Q: The target is a thioredoxin family protein from Streptomyces: MGTTDHRHVESLNSPGMIDLTELDTFYAVTQLERLSIWFFDADWCGPCRLVHVRYRNLAEHYGDQVLFYRVAVDDVPEICEALHVQQIPSTFAYRMGEALDWPWPGFSAATTQEDYQGWIDKHL

The starting binder is a nanobody, numbered sequentially along its chain: QVQLVESGGALVQPGGSLRLSCAASGFISGALQLRWYRQAPGKEREWVAGMNVYLGKTSYEDSVKGRFTISRDDARNTVYLQMNSLKPEDTAVYYCNVQNLRSYWGQGTQVTVSS

In silico complex, binder last:
Amino acid sequence: MGTTDHRHVESLNSPGMIDLTELDTFYAVTQLERLSIWFFDADWCGPCRLVHVRYRNLAEHYGDQVLFYRVAVDDVPEICEALHVQQIPSTFAYRMGEALDWPWPGFSAATTQEDYQGWIDKHL
Amino acid sequence: QVQLVESGGALVQPGGSLRLSCAASGFISGALQLRWYRQAPGKEREWVAGMNVYLGKTSYEDSVKGRFTISRDDARNTVYLQMNSLKPEDTAVYYCNVQNLRSYWGQGTQVTVSS
């Protein structure tokens, strides 16, 4: 009876954002050909809650085409220190190890779902 | 804050060698990308060499392949560009660039290749 090493690893089955728990995940995912969006927040941050809802809606809309990560600064302060996070909310976008110019790094009341989708569609 | 200071630029003859250094005040081990750019008078800044830190992979602009080598020393927080077989068209101000969540630039160091 042989032992097989092959495991079928299913994709993340998340309808929303993925919580970052390890620094190596940030480095590995940002290298992917798939676009990844990184949202830094905290539960006590009022503006962050509104931005979080917007990004959750985007994550649902794009499914597996785009990876949306949440980095909760209170849950992983050592990771945020290593990445030199200076303010919240903040958002960064990456593809193949390159930073992309995400136009809304902080809170903006005027930004719409169509604005976000317009930018993302151009960078898919 | 990350501050970058380039050094090692000089006047050299064609065929000569130089090693540029980029001293960082922060941690380059936490960077995604390390890069060198150059800007000749009257021209736009152009990419020269890069290193993907996580993968350890290096890449070069075609005109410098085989002549230039990017490297790093994590203990010294320093990025290097070894430049061999220098040509007059390599004359430029050379800039170090470090990318983590944000992009940081040095002020540049002048390399002049002339007989």

How does it sit on the target?

A: The model finds no position for it that can be trusted. Every structure and outcome here is a prediction, with no binding measurements behind it.

Q: The first mutant has Q to Y at position 99 and N to Y at position 100, both in CDR3, with no known contacts. Does it gain or lose affinity?

A: It is predicted to lose affinity. The binder still has no reliable placement, so contacts cannot explain why. The start remains the running best.

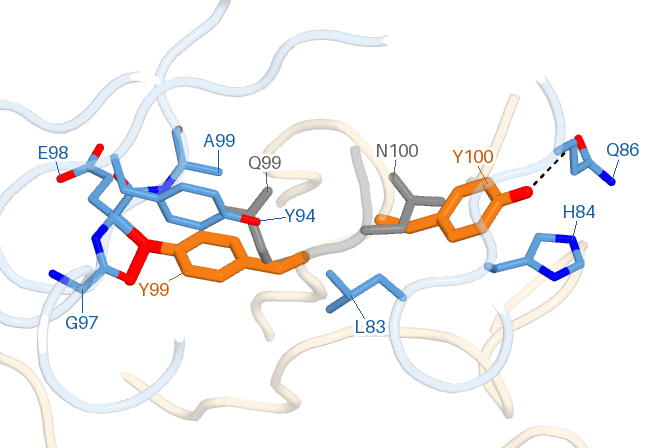
Q99Y and N100Y near target L83, H84 and A99, with the old binder overlaid on the new pose, old side chains gray, new ones orange and target residues blue. The close-ups each come from a single predicted structure, whose polar contacts are dashed; the text counts only contacts that most of the models share.

Q: I'm worried about S to I at position 29 in CDR1 with L to V at position 101 in CDR3, neither with established contacts. Should I be?

A: Yes, binding is predicted to worsen. This mutant also fails to settle on the target, leaving the cause open.

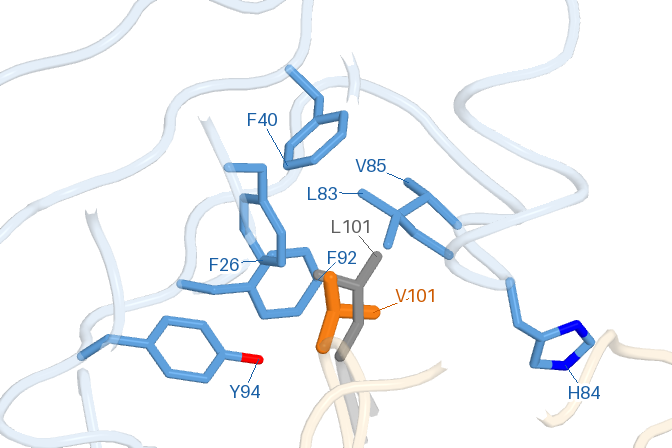
L101V with target F26, F40, L83 and F92.

Q: Classify binding as increased, decreased or unchanged for A to G at position 31 in CDR1 with N to V at position 100. Neither old residue has a known partner.

A: Increased, in the prediction, and this becomes the running best. A credible pose appears, with V100 against target L83 and H84 and G31 grazing target Y27. Valine plausibly suits the greasy leucine, while glycine may let CDR1 fit closely. Either could be responsible.

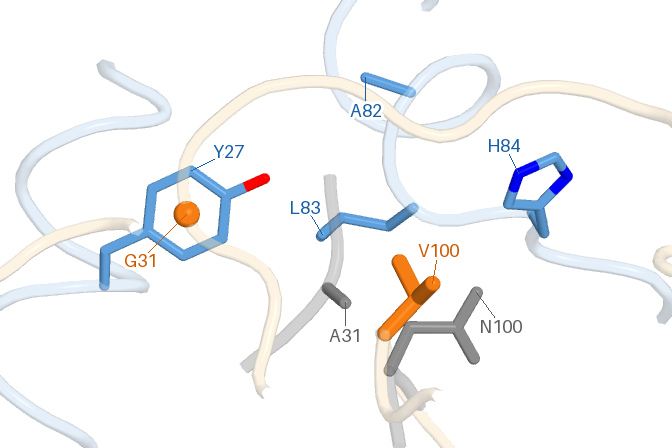
N100V and A31G with target Y27, L83 and H84.

Q: V100 rests on target L83 and H84, while CDR3's R102 hydrogen-bonds to target Q86 and lies against F92. Does V to T at position 100 with R to Q at position 102 cost anything?

A: Yes, predicted binding falls, and the pose becomes uncertain. Threonine has valine's shape but swaps a methyl for a hydroxyl, perhaps unwelcome beside leucine. The second mutation prevents firm blame.

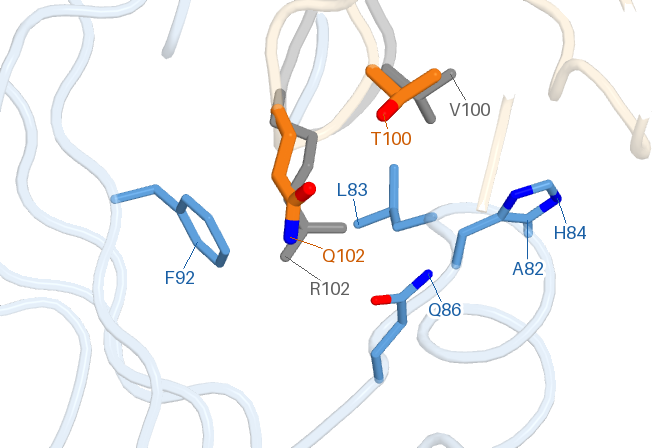
R102Q and V100T with target L83, H84, Q86 and F92.

Q: G31 brushes target Y27, and Q99 hydrogen-bonds to the backbone of target G97 and A99. True or false: G to I at position 31 with Q to A at position 99 costs binding.

A: True, the predicted loss is large, and no dependable pose remains. Isoleucine may crowd CDR1, and alanine has no side-chain group to make those bonds.

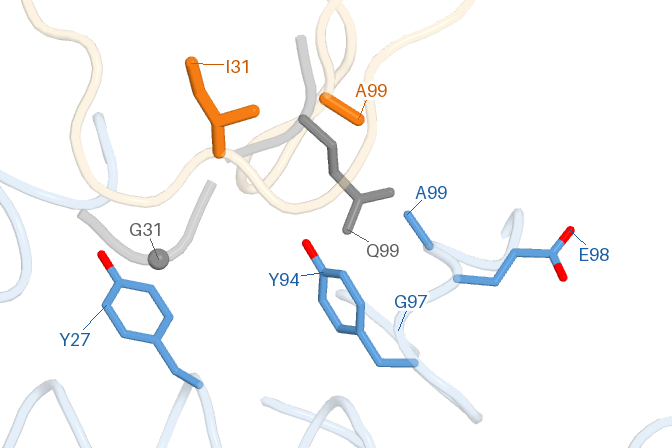
Q99A and G31I with target Y27, G97 and A99.

Q: CDR2's Y54 lies against target Y27 and A28. L101 nestles among target F26, F40, L83, V85 and F92, its backbone bonded to Y94. Does affinity rise or fall with Y to F at position 54 and L to F at position 101?

A: It is predicted to fall sharply, leaving the placement unclear. Both mutations look conservative, but a rigid ring may not fit leucine's pocket, and the lost tyrosine hydroxyl could matter too.

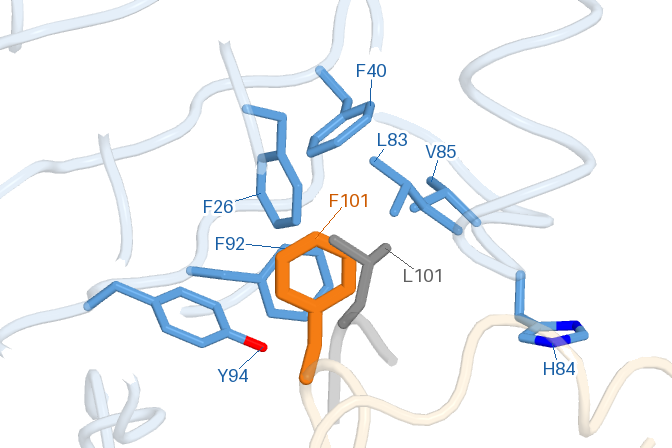
L101F with target F26, F40, L83, V85 and F92.

Q: CDR1's F27 leans on target H84, and CDR2's N52 hydrogen-bonds to target Q31. Might F to K at position 27 with N to L at position 52 wreck binding?

A: Binding is predicted to worsen, though the pose survives. K27 only skims target H84, and L52 touches target Q31 without the bond. Losing a broad ring contact and an amide pairing probably explains it.

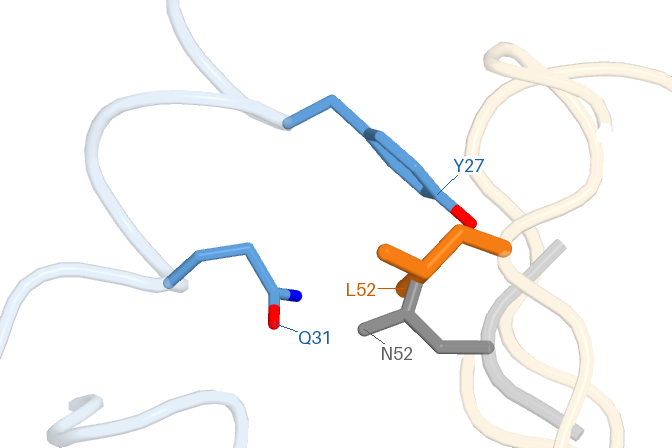
N52L with target Y27 and Q31.

Q: Classify F to I at position 27 with L to F at position 55. F27 contacts target H84, while L55 in CDR2 just reaches target Q31.

A: Predicted binding is decreased. F55 now presses on target Y27 and Q31, and Y54 gains a hydrogen bond to target D24, but I27 has no lasting contact. The CDR2 additions may not repay the missing ring.

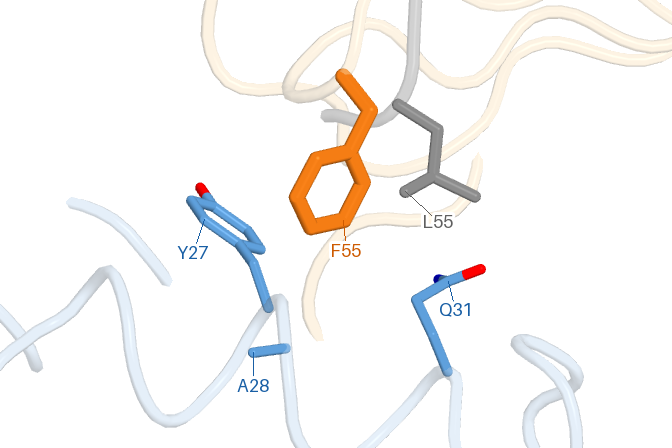
L55F with target Y27, A28 and Q31.

Q: CDR1's R35 forms a salt bridge with target E98, and V100 sits against target L83 and H84. Does R to H at position 35 with V to M at position 100 cost anything?

A: Yes, a great deal in the model, which can no longer place the binder. Histidine is shorter and mostly neutral, a poor substitute in a salt bridge, and methionine may be too long for valine's space.

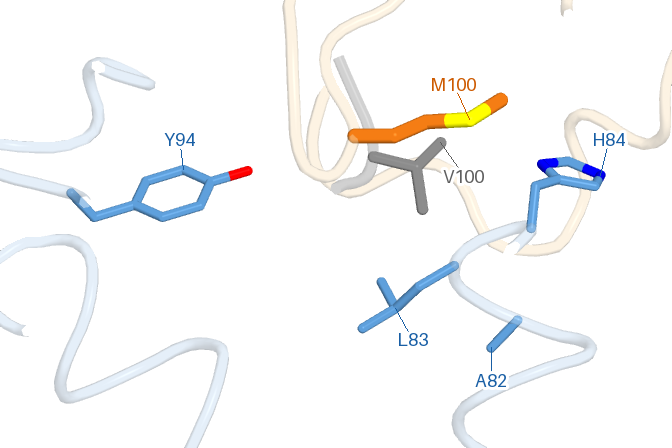
V100M with target A82, L83 and H84.

Q: True or false: R to F at position 35 with R to L at position 102 costs binding. Those arginines engage target E98, and target Q86 and F92, respectively.

A: True, predicted binding drops steeply, with no trustworthy pose. Neither hydrophobic replacement can supply a salt bridge or side-chain hydrogen bond, which is the likely trouble.

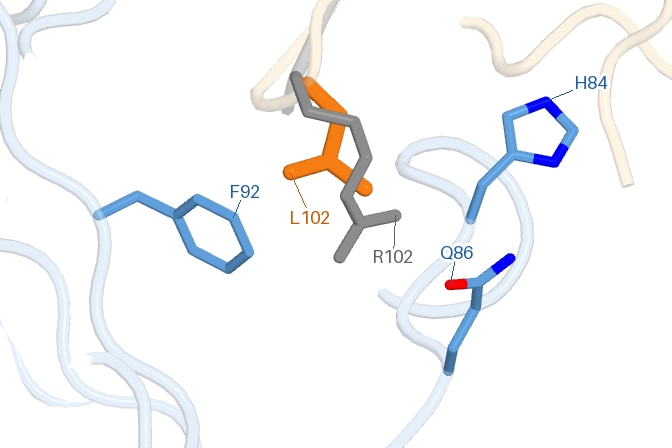
R102L overlaid on the earlier pose, with target H84, Q86 and F92.

Q: R35 pairs with target E98, and L101 fills the hydrophobic pocket. Is affinity gained or lost with R to D at position 35 and L to V at position 101?

A: Much is predicted to be lost, along with any clear pose. Aspartate would likely repel the target's glutamate, and valine may underfill the pocket.

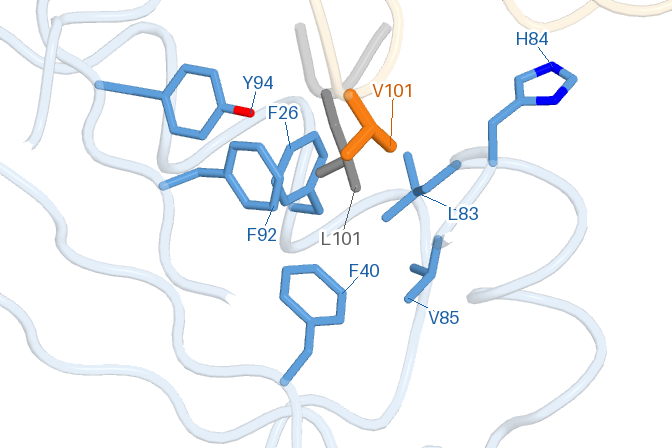
L101V overlaid on the earlier pose, with target F26, F40, L83 and F92.

Q: CDR2's K57 has no stable contact, and CDR3's Y104 grazes target H84. Should I worry about K to S at position 57 with Y to W at position 104?

A: No, they are predicted to enhance binding, giving a new running best. S57 stays clear and W104 still only grazes target H84. Elsewhere, Q33 gains contact with target G97 and R102 leaves target F92. These small shifts do not clearly explain the gain.

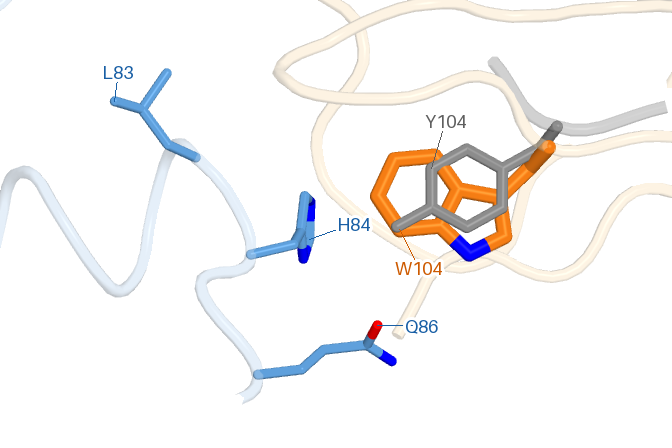
Y104W with target L83, H84 and Q86.

Q: Classify N to Q at position 52 with Q to I at position 99. N52 bonds to target Q31, and Q99 to the backbone of target G97 and A99.

A: Greatly decreased, by prediction. Both new side chains make only glancing contact. F27 and L32 gain some packing, but Y54 loses target Q31, L101 loses target F26, and R102 loses its bond to target Q86. Removing two polar links apparently shifts the whole interface.

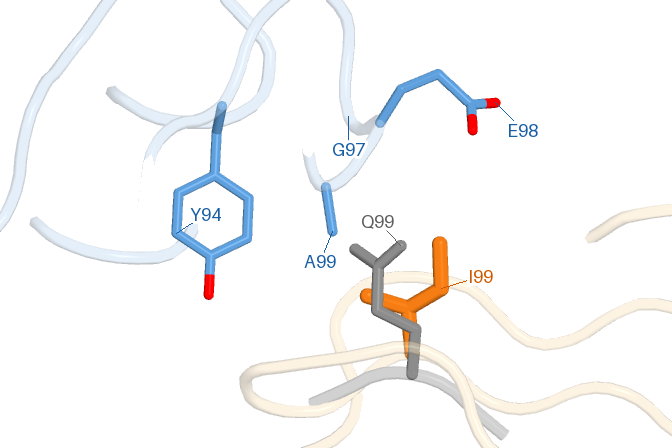
Q99I with target G97, E98 and A99.

Q: CDR1's L32 has no consistent contact, and R102 bonds to target Q86. Does L to S at position 32 with R to Q at position 102 cost anything?

A: No, predicted binding improves, and this becomes the running best. S32 stays off the target, while Q102 lies against target Q86 and F92. S29 reaches target Y27 and W104 reaches target Q86, although Q99 loses its backbone bonds and V100 leaves target L83. The loops seem to resettle. Glutamine at 102 also appeared in a weaker mutant, so its effect may depend on the accompanying mutations.

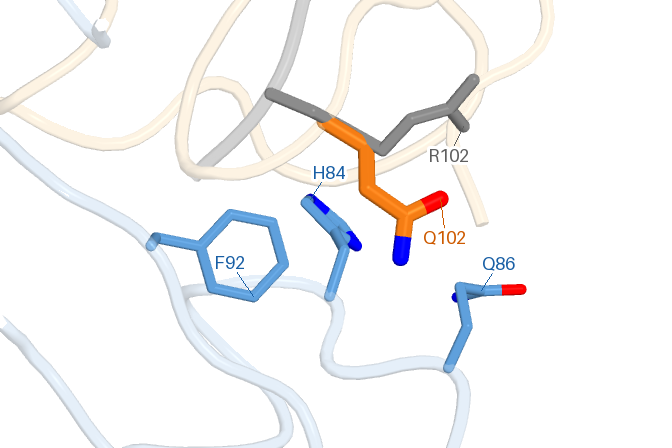
R102Q with target H84, Q86 and F92.

Q: In CDR1, G30's backbone hydrogen-bonds to target Y27, and N52 still bonds to target Q31. True or false: G to K at position 30 with N to M at position 52 costs binding.

A: True, the computed loss is severe and the pose becomes unreliable. Lysine may disfavor a backbone shape that glycine allows, and methionine cannot reproduce the amide's bond.

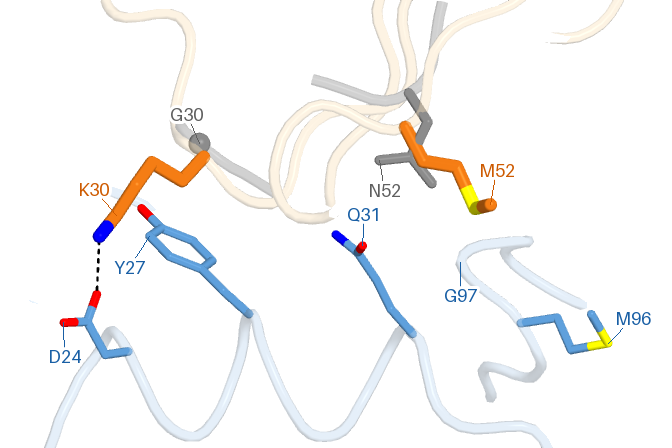
N52M and G30K with target Y27 and Q31.

Q: F27 now rests on target A82, its backbone bonded to target H84, and Y54 covers target Y27, A28 and Q31. Does affinity rise or fall with F to L at position 27 and Y to V at position 54?

A: It is predicted to fall. L27 keeps only the backbone bond, V54 touches only target Q31, and W104 loses target H84. The smaller side chains probably cannot span what the rings cover.

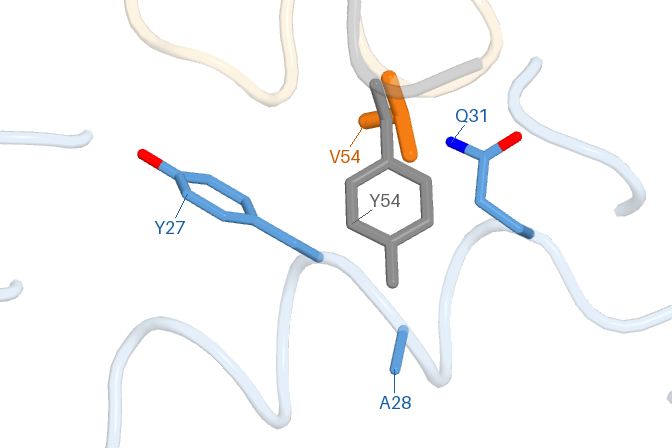
Y54V with target Y27, A28 and Q31.

Q: Y54 lies along that same target helix, and Q102 against target Q86 and F92. Should Y to I at position 54 with Q to L at position 102 worry me?

A: Yes, binding is predicted to be much worse, with no convincing pose. Isoleucine lacks tyrosine's reach, and leucine may sit poorly beside the target's polar Q86.

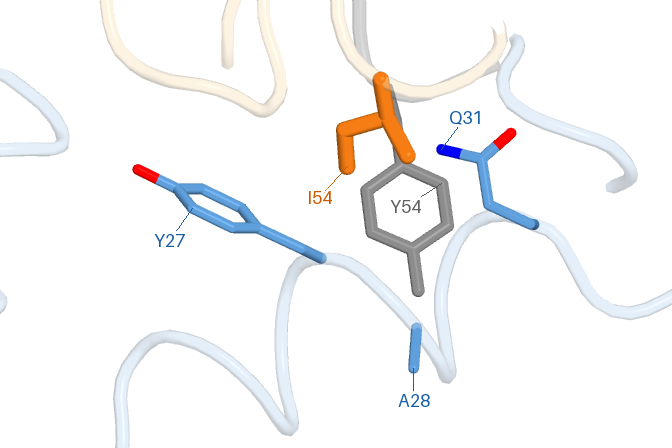
Y54I overlaid on the earlier pose, with target Y27, A28 and Q31.

Q: Classify F to R at position 27 with L to D at position 101. F27 contacts target A82 and H84, and L101 sits among target F26, F40, L83 and F92.

A: Strongly decreased in the prediction, and the placement is lost. Burying aspartate among hydrophobic residues should be costly, and arginine may replace the ring poorly.

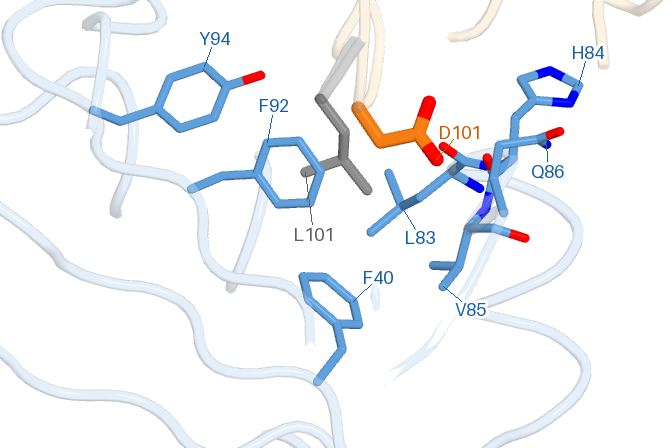
L101D overlaid on the earlier pose, with target F40, L83 and F92.

Q: Which design comes out best overall?

A: The one carrying G31, S32, S57, V100, Q102 and W104. It is predicted to bind far better than the start, with moderate confidence in its interface.

Its sequence is: QVQLVESGGALVQPGGSLRLSCAASGFISGGSQLRWYRQAPGKEREWVAGMNVYLGSTSYEDSVKGRFTISRDDARNTVYLQMNSLKPEDTAVYYCNVQVLQSWWGQGTQVTVSS

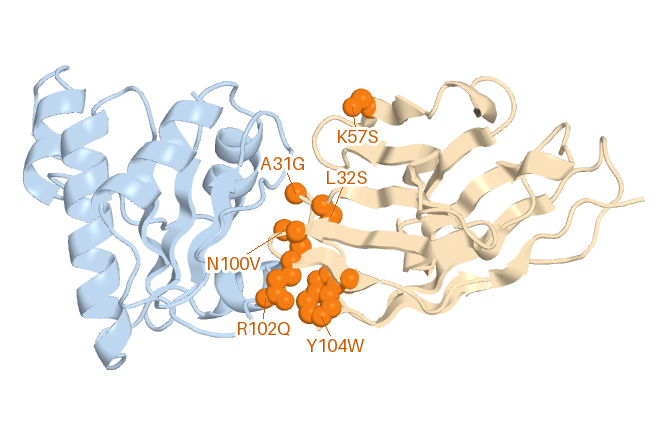
The final complex, with the target pale blue, the binder pale orange and side chains that differ from the start as orange spheres.

Q: What does this target want from a binder?

A: The predictions favor a hydrophobic center with well-matched polar contacts around it. Binder L101 fills the pocket of target F26, F40, L83 and F92 and bonds through its backbone to target Y94. Mutants with smaller, larger or charged residues there all fare worse.

Aromatic rings are favored on the flanks: binder F27 by target A82 and H84, Y54 on target Y27, A28 and Q31, and W104 by target H84 and Q86. So are a positive R35 facing target E98, a short N52 amide bonding to target Q31, and glutamines at 99 and 102, against target A99 and target Q86 and F92 respectively. Glycines at 30 and 31 seem to suit CDR1 near target Y27. Valine is the best residue tried at 100, although its packing on target L83 does not persist.

The predictions discourage hydrophobic replacements at 35, 52, 99 and 102, bulk at 30 and 31, and giving up the rings at 27 and 54. Because every mutant carries two mutations, each single-position preference remains an inference.